The target is ubiquitin-related modifier 1: MSQDTVEIRVEFGGGTELLLAPPHEKKHTLTIPRTDTAGNETNVSFLIGHIRKNLITEREELFVDGDSVRPGILVLINNGDWELEGEGDYVLQDGDEVVFISTLHGG

The starting binder is a nanobody (VHH): QVQLQESGGGLVQAGGSLRLSCAASGNVDSIFLTGWYRQAPGKEREFVAAITRGGGAVYADSVKGRFTISRDNAKNTVYLQMNSLKPEDTAVYYCASNLGNYWGQGTQVTVSS

In silico complex, binder last:
């Protein structure tokens, strides 16, 4: 029997945690649906939208750019750069850790 | 446009204290948060602390309990009080607004043993 939800850990860093409500917690455990309302498996793009809608309380443009993260936000999936996993198309698995860190490298 | 100017760096013995200042000018109403970052020779720039206009603050684990970030909204200035300094705190310290939209030029902090 498949589960209806996926439990993942999300971590914010580099000051991005200040975009969330007090007490600006760095680490979160999220329970999200395994499939979206269209029946597609839940991926990192869905997670970004979920974070925007449910966790960010201030200045979401400092985190989100379009349907993805702002340039300069590093995304790690299980300690690897998300570009190695398909970026927003990566399908979330139970127990995954996704990290969003503002990187401050000049362009 | 925002201009940021750091001050307060210098040479201090281990165990000592310094207070850094980051004064903002220009379109200061656009600043939601200001952060401090540091870069030691041969190392990547790392996050130290950040504070929102409303006073919410976060810190890197390596400085928690030793450093305090604060702000004076009337002066458009953010401070970093650095206590119990260690040689490993030696770096150029930079302030930046809104996760890197604008940067100061940096101020050197040197902690001798």
């Amino acid at each position: 029997m498949s589960q209806d939800t996926v439990e993942i850990r999300v971590e914010f860093g580099g000051g991005t945690e200040l975009l969330l409500a007090p007490p600006h917690e760095k680490k979160h455990t999220l329970t999200i649906p395994r499939t979206d309302t269209a029946g597609n498996e839940t991926n990192v793009s869905f997670l970004i939208g979920h974070i925007r809608k449910n966790l960010i309380t201030e200045r979401e443009e400092l985190f989100v750019d379009g349907d993805s993260v702002r340039p300069g936000i590093l995304v790690l999936i299980n300690n690897g750069d998300w570009e190695l996993e398909g970026e927003g198309d990566y399908v979330l698995q139970d127990g995954d850790e996704v990290v969003f860190i503002s990187t401050l490298h000049g362009g | 446009q925002v201009q940021l100017q750091e001050s307060g760096g210098g040479l201090v013995q281990a165990g000592g204290s310094l207070r850094l200042s980051c004064a903002a000018s220009g379109n200061v109403d656009s600043i939601f948060l200001t952060g401090w970052y540091r870069q030691a020779p041969g190392k990547e720039r790392e996050f130290v602390a950040a504070i929102t206009r409303g006073g919410g603050a976060v810190y890197a684990d390596s400085v928690k309990g030793r450093f305090t970030i604060s702000r004076d909204n009337a002066k458009n200035t953010v401070y970093l009080q650095m206590n119990s300094l260690k040689p490993e705190d030696t770096a150029v310290y930079y302030c930046a607004s809104n996760l890197g939209n604008y940067w100061g030029q940096g101020t050197q902090v040197t902690v001798s043993s």

The site includes the target's Gly14 and Gly15, the helical stretch from Thr16 to Leu19, Glu58, Arg59, Leu62, the segment from Arg70 to Ile73, and the tail from Ser102 onward. Numbering is sequential along each chain, with no antibody scheme. All structures and binding effects here are computed predictions, not measurements.

### Mutant 1

The binder replacements are Val58→Ile/Asn98→Pro. Val58, in CDR2, rests against target Glu17 and Leu18, while Asn98, in CDR3, meets target Leu62 and makes a backbone hydrogen bond to Arg70. Predicted affinity goes down sharply, and no reliable pose emerges. Proline restricts the backbone and lacks an amide hydrogen, so it may disrupt CDR3, though Ile58 could contribute.

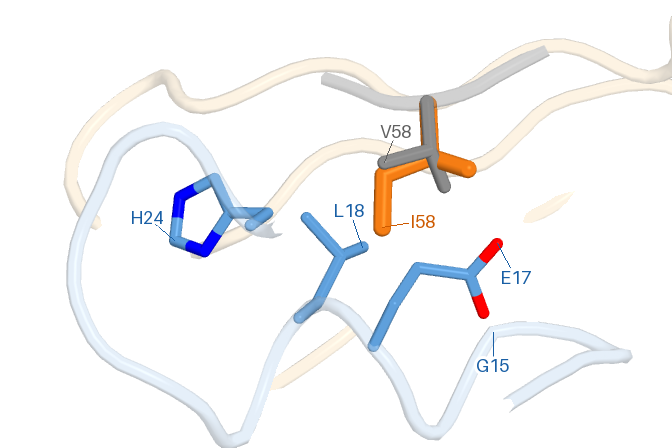
Val58→Ile overlaid on the earlier pose near target Glu17 and Leu18, with the old side chain gray, the new one orange and target residues blue. Throughout, dashed lines are the polar contacts of just the one model drawn; the description keeps to bonds found in a majority of the models.

### Mutant 2

In Ala57→Met/Leu99→Val, the CDR2 alanine only grazes target Leu18, whereas the CDR3 leucine lies against target Gly15, Thr16 and Ser102. With this pair, modelled affinity falls steeply. The binder cannot be placed with confidence. Valine may be too short to fill the leucine's space, but the methionine's effect is not separable.

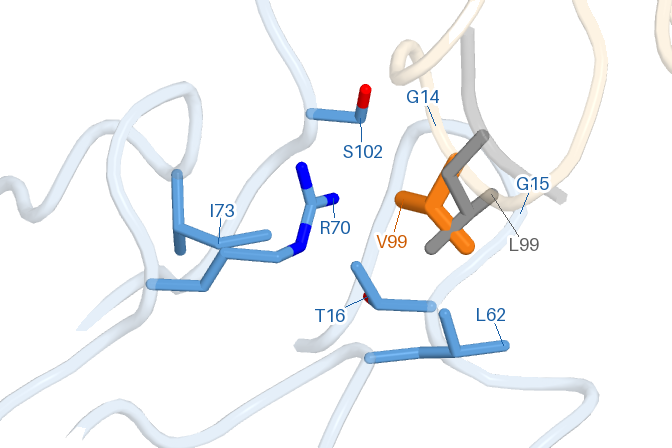
Leu99→Val with target Gly15, Thr16 and Ser102.

### Mutant 3

Phe32→Val/Leu33→Ala alters two CDR1 residues. Phe32 contacts target Leu19, Glu58 and Arg59, and Leu33 contacts target Leu18. The pair seems to diminish predicted affinity greatly, leaving no dependable complex. Both side chains shrink, which probably removes much of the nonpolar cover over the target's two leucines.

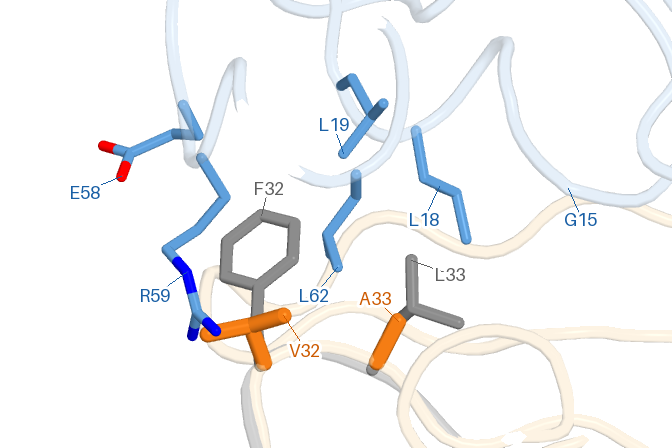
Phe32→Val/Leu33→Ala overlaid on the earlier pose, with target Leu18, Leu19, Glu58 and Arg59.

### Mutant 4

Ser30→Asp/Phe32→Leu also lies in CDR1. Ser30 makes a backbone hydrogen bond to target Arg59, which the Phe32 ring also touches. Introducing these replacements greatly decreases computed affinity, and the pose is uncertain. Leucine may be a poor substitute for a flat ring, or the aspartate's charge may be unwelcome near target Glu58.

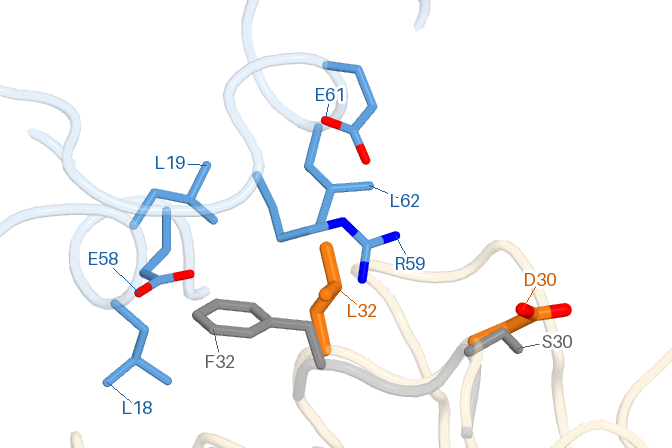
Ser30→Asp/Phe32→Leu overlaid on the earlier pose, with target Leu19, Glu58 and Arg59.

### Mutant 5

Ala57→Ile/Asn101→Ser changes the alanine at the edge of target Leu18 and a CDR3 asparagine that hydrogen-bonds to target Arg70. Bearing both, the binder is predicted to bind about as strongly as before. Ser101 keeps the hydrogen bond and Ile57 stays peripheral, which may explain the tolerance. The starting sequence remains the best design so far.

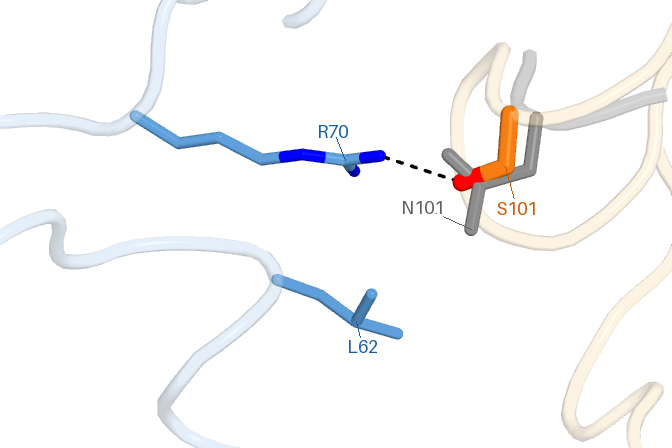
Asn101→Ser with target Leu62 and Arg70.

### Mutant 6

Ala50→Gly/Thr52→Ile involves two CDR2 residues facing target Leu18, the alanine brushing it and the threonine sitting against it. The pair probably improves binding, by the prediction, and becomes the best design so far. Both positions keep those relationships, although binder Leu99 loses touch with target Thr16 and Ser102. Isoleucine may suit a leucine neighbor, or glycine may make room, and the contacts do not say which.

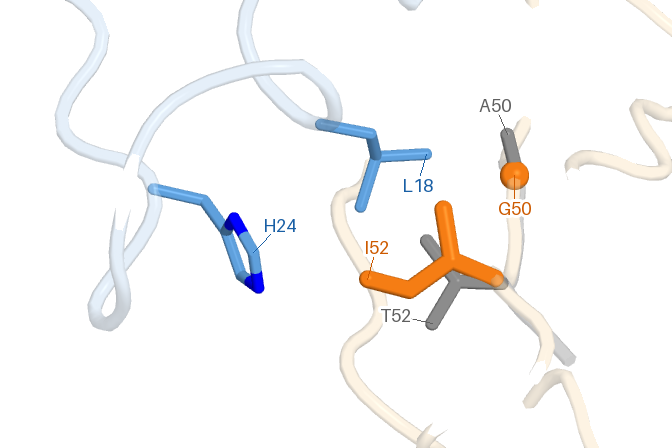
Ala50→Gly/Thr52→Ile with target Leu18 and His24.

### Mutant 7

Ile52→Leu/Gly56→Lys replaces the new isoleucine against target Leu18 and a CDR2 glycine that skims target Leu18 and His24. Predicted affinity drops heavily, with no trustworthy pose. Glycine allows backbone angles that lysine disfavors, so the loop may be strained. Leucine's different branching could also matter.

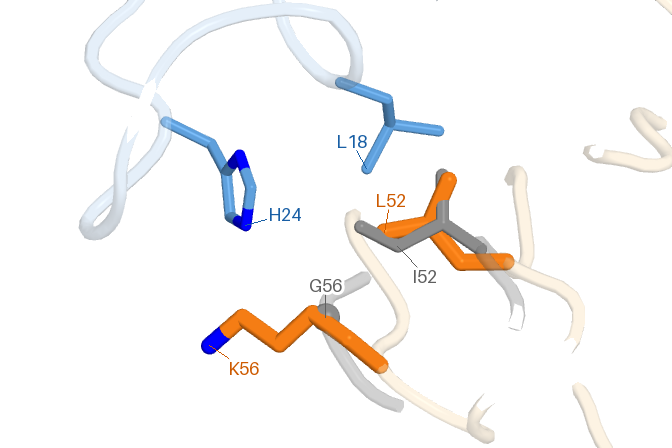
Ile52→Leu/Gly56→Lys with target Leu18 and His24.

### Mutant 8

In Ala57→Ile/Val58→Leu, the binder's alanine is marginally in contact with target Leu18 and His24, and its valine leans on target Glu17 and Leu18. With these replacements, computed affinity rises, and both are carried forward. Leu58 keeps the valine's partners, binder Phe32 gains target Leu62, and binder Leu99 regains target Thr16. Since Ile57 stays peripheral and also appeared in the neutral mutant 5, leucine's longer reach is the likelier cause, though it is not tested alone.

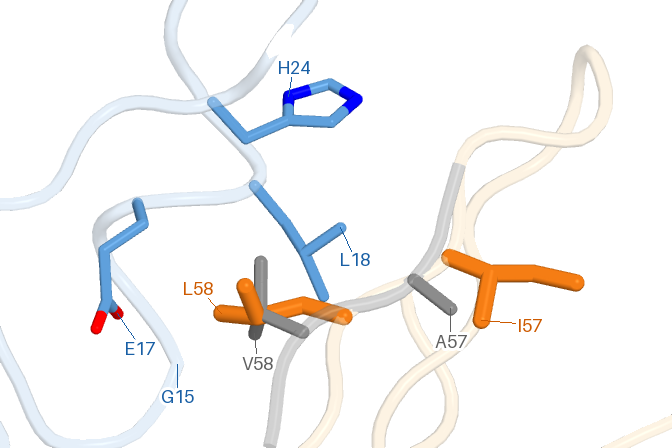
Ala57→Ile/Val58→Leu with target Glu17, Leu18 and His24.

### Mutant 9

Ile51→Leu/Ile57→Thr changes two CDR2 residues that make only glancing contact with target Leu18, and with His24 in the case of Ile57. The pair seems to diminish predicted affinity. The new residues are just as peripheral, so the contacts do not explain the loss.

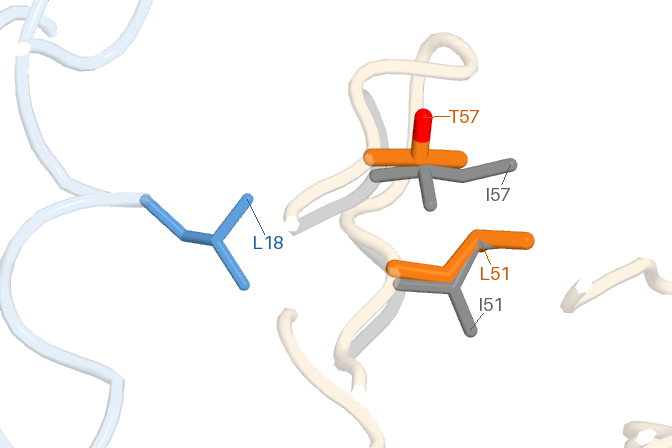
Ile51→Leu/Ile57→Thr with target Leu18.

### Mutant 10

Leu58→Gln/Leu99→Phe replaces one binder leucine against target Glu17 and Leu18 and another against target Gly15 and Thr16. Introducing them decreases modelled affinity.

The new residues nevertheless touch more of the target. Gln58 adds Lys26 and a hydrogen bond to the His24 backbone, Phe99 adds Leu19, Leu62, Arg70 and Ser102, and binder Asp61 forms a salt bridge with target Lys26. However, binder Asn98 and Asn101 both lose their hydrogen bonds to target Arg70. The bulky ring may displace CDR3 at a cost that the added contacts do not repay.

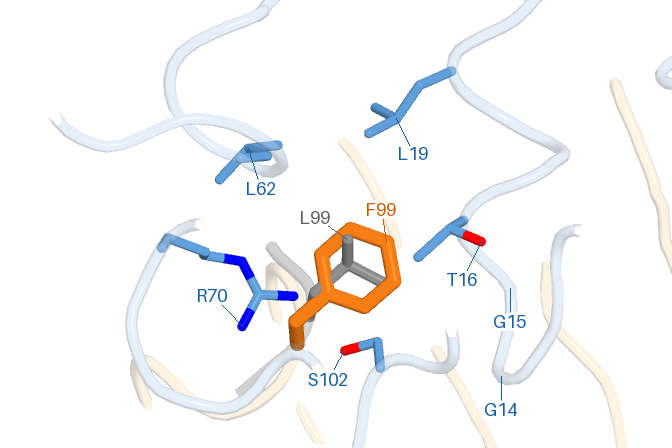
Leu99→Phe with target Gly15, Thr16, Leu19, Leu62, Arg70 and Ser102.

### Mutant 11

Gly56→Thr/Leu58→Lys alters the glycine bordering target Leu18 and His24 and the leucine beside target Glu17 and Leu18. Bearing this pair, the binder is expected to bind far less strongly, and its placement is unresolved. Lysine might pair with target Glu17, but it also brings charge next to Leu18. As in mutant 7, losing Gly56 may distort the loop.

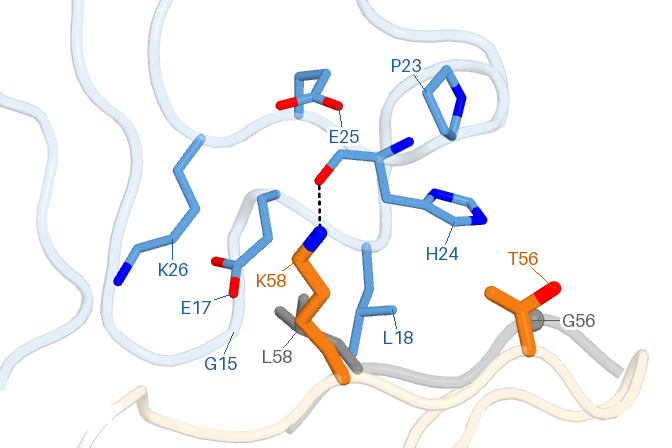
Gly56→Thr/Leu58→Lys with target Glu17, Leu18, His24 and Lys26.

### Mutant 12

Gly100→His/Asn101→Glu is in CDR3, where the glycine has no stable target contact and the asparagine hydrogen-bonds to target Arg70. The prediction is that the pair probably improves binding, making this the best design so far.

His100 settles against target Arg70, Gly72, Ile73 and Thr103, and hydrogen-bonds to Ser102 and the Pro71 backbone. Glu101 only brushes Arg70. Binder Tyr37 also gains target Gly14, and binder Leu99 recovers target Ser102. A ring with polar nitrogens plausibly suits this previously unused, partly polar surface, although the two replacements are not tested separately.

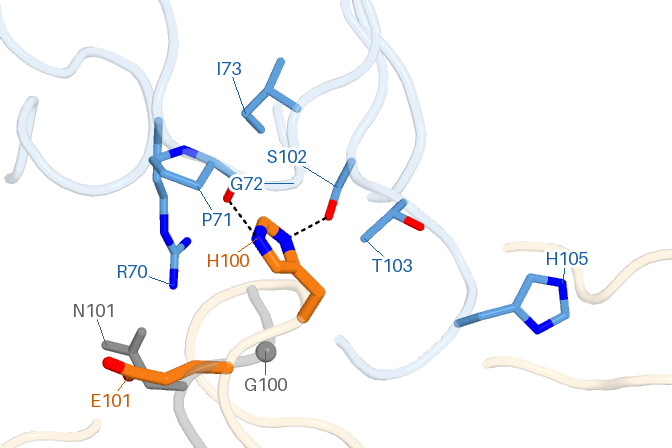
Gly100→His/Asn101→Glu with target Arg70, Pro71, Gly72, Ile73, Ser102 and Thr103.

### Mutant 13

In Phe32→Glu/Ile57→Phe, the binder's ring spans target Leu19, Glu58, Arg59 and Leu62, while its isoleucine grazes target Leu18 and His24. Predicted affinity goes down a long way. Glu32 forms a salt bridge with target Arg59, as binder Glu101 does with target Arg70, but it loses Leu19 and sits near the like charge of target Glu58. Phe57 remains peripheral. Repulsion and lost nonpolar contact probably outweigh the salt bridges.

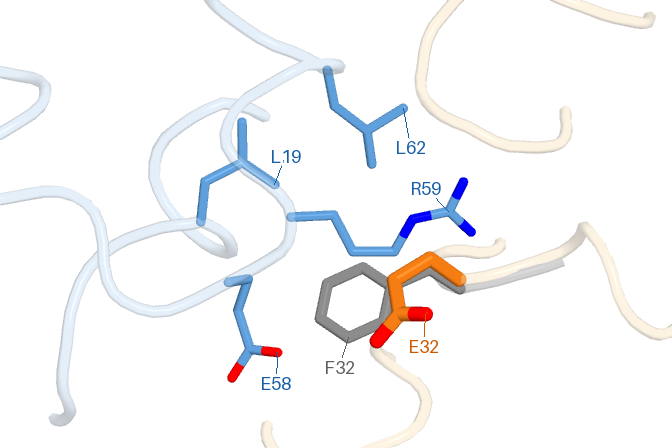
Phe32→Glu with target Leu19, Glu58, Arg59 and Leu62.

### Mutant 14

Ile51→Ser/Ile52→Thr replaces two binder isoleucines, the first skimming target Leu18 and the second resting on it. With both changes, computed affinity stays about where it was, and neither is kept. The Leu18 contacts persist, though binder Tyr37 loses target Gly14. Threonine branches like isoleucine and seems to serve about as well, which cautions against crediting Ile52 alone for mutant 6.

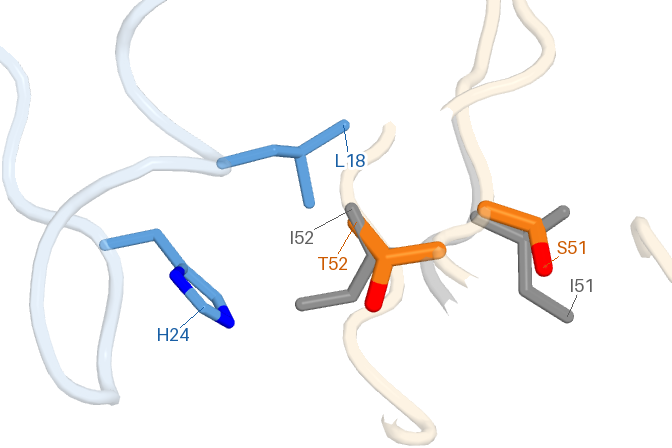
Ile51→Ser/Ile52→Thr with target Leu18 and His24.

### Mutant 15

Leu33→Ile/Ile52→Thr changes a CDR1 and a CDR2 residue that both touch target Leu18. The pair seems to leave predicted affinity intact and is not carried forward. Both new residues hold on to Leu18, and Ile33 also reaches target Leu19. Keeping similar size and nonpolar character is probably enough at binder position 33.

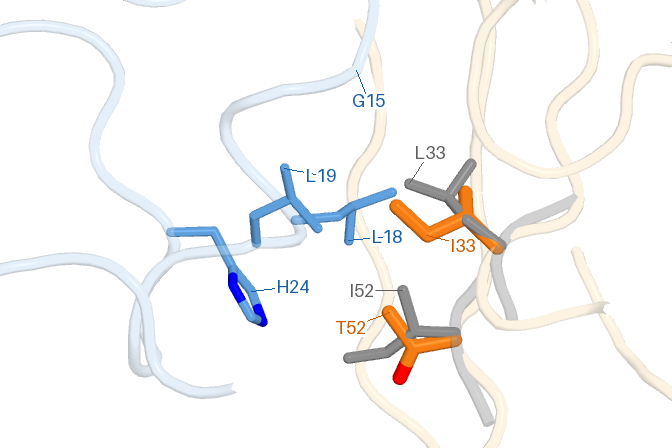
Leu33→Ile/Ile52→Thr with target Leu18 and Leu19.

### Mutant 16

In Ser30→Arg/Leu99→Lys, the binder's serine is by now only lightly in contact with target Arg59, and its leucine fits against target Gly15, Thr16 and Ser102. Introducing the pair sharply decreases modelled affinity, and no convincing complex forms. Arg30 could repel target Arg59, while Lys99 would bring charge into a snug, uncharged spot.

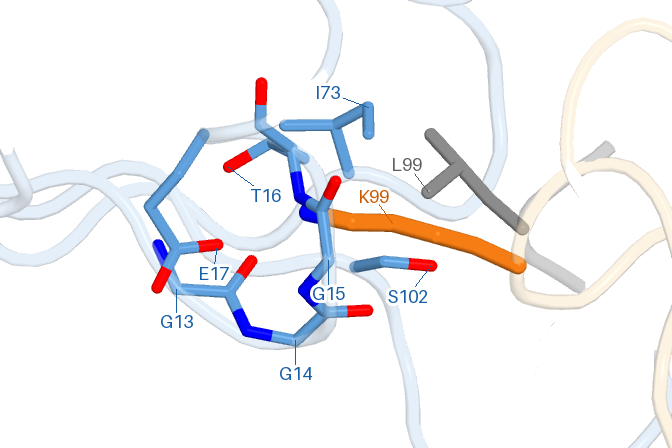
Leu99→Lys overlaid on the earlier pose, with target Gly15, Thr16 and Ser102.

### Mutant 17

Phe32→Asp/Ile52→Glu replaces the binder's ring over target Leu19, Glu58, Arg59 and Leu62, along with its isoleucine on target Leu18. Bearing these replacements, the binder is predicted to bind much less strongly, without a credible pose. Burying carboxylates against leucines costs them their hydration, and Asp32 may also repel target Glu58.

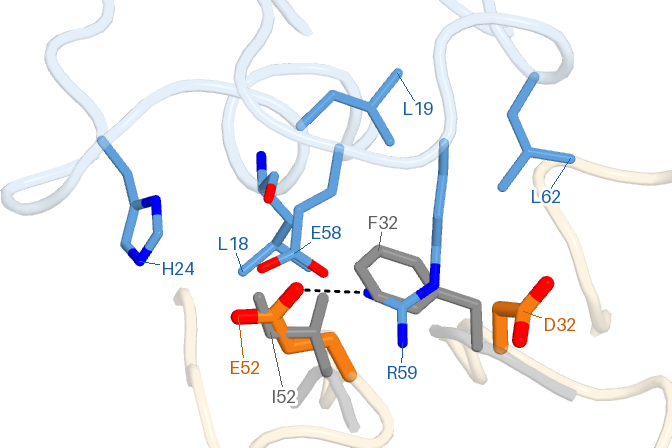
Phe32→Asp/Ile52→Glu with target Leu18, Leu19, Glu58 and Arg59.

### Mutant 18

Ser30→Asn/Leu33→Phe alters the CDR1 serine at the fringe of target Arg59 and the leucine against target Leu18. In the model, the pair probably impairs binding severely, and the pose is indeterminate. Phenylalanine may be too bulky where leucine and isoleucine fit, though a role for Asn30 cannot be excluded.

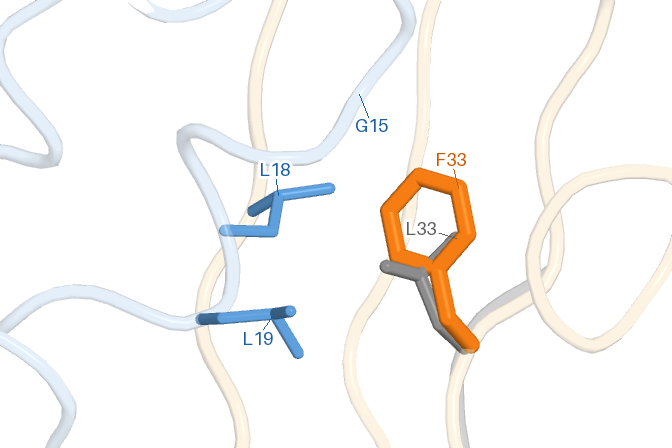
Leu33→Phe overlaid on the earlier pose, with target Gly15, Leu18 and Leu19.

### Mutant 19

Ile52→Asp/His100→Gly changes the binder's isoleucine on target Leu18 and its histidine lodged between the target's Arg70 segment and tail. Predicted affinity goes down greatly. Asp52 merely skims target Leu18 and His24, and Gly100 has only a faint contact with target Leu104. Binder Leu99 gains target Leu19, but Leu33, Tyr37 and Arg45 lose interactions with target Leu18, Gly14 and Leu104, respectively. Both the missing ring and the charge beside Leu18 probably contribute.

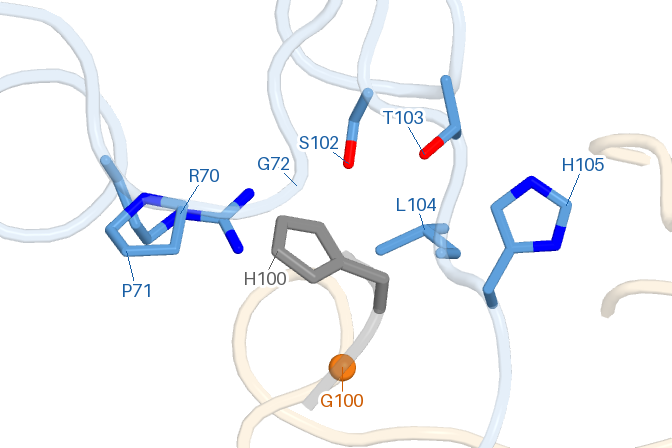
His100→Gly with target Arg70, Pro71, Ser102, Thr103 and Leu104.

### What the target wants

The best design overall is mutant 12: QVQLQESGGGLVQAGGSLRLSCAASGNVDSIFLTGWYRQAPGKEREFVAGIIRGGGILYADSVKGRFTISRDNAKNTVYLQMNSLKPEDTAVYYCASNLHEYWGQGTQVTVSS

It carries Ala50→Gly/Thr52→Ile/Ala57→Ile/Val58→Leu/Gly100→His/Asn101→Glu and is predicted to bind far better than the start, with a confidently modelled interface.

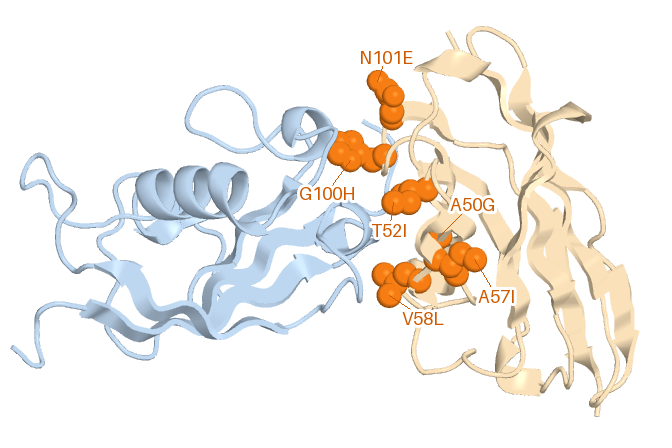
The whole final complex, with the target pale blue, the binder pale orange and side chains that differ from the start as orange spheres.

Because every mutant changes two residues, the preferences at single positions are inferences. Around target Leu18, the predictions favor medium-sized, uncharged binder side chains: leucine or isoleucine at 33, isoleucine or threonine at 52, and leucine at 58. They also favor Phe32 across target Leu19, Glu58, Arg59 and Leu62.

In CDR3, they favor Asn98 with its backbone bond to target Arg70, leucine at 99 against target Gly15, Thr16 and Ser102, and histidine at 100 for both shape and hydrogen bonding. The binder's framework completes the interface, with Tyr37 and Phe47 at the target's Gly14 loop and Tyr37, Arg45 and Trp103 around target Leu104. These residues are never varied.

The predictions argue against charge at binder positions 32, 52, 58 and 99, shrinking Phe32, much larger or smaller residues at 33 and 99, and proline at 98. Every mutant that replaces Ser30 or Gly56 also fares badly, so both are safest left alone. Added contacts and salt bridges are not favored when they come at the expense of the nonpolar fit or the hydrogen bonding between CDR3 and the target.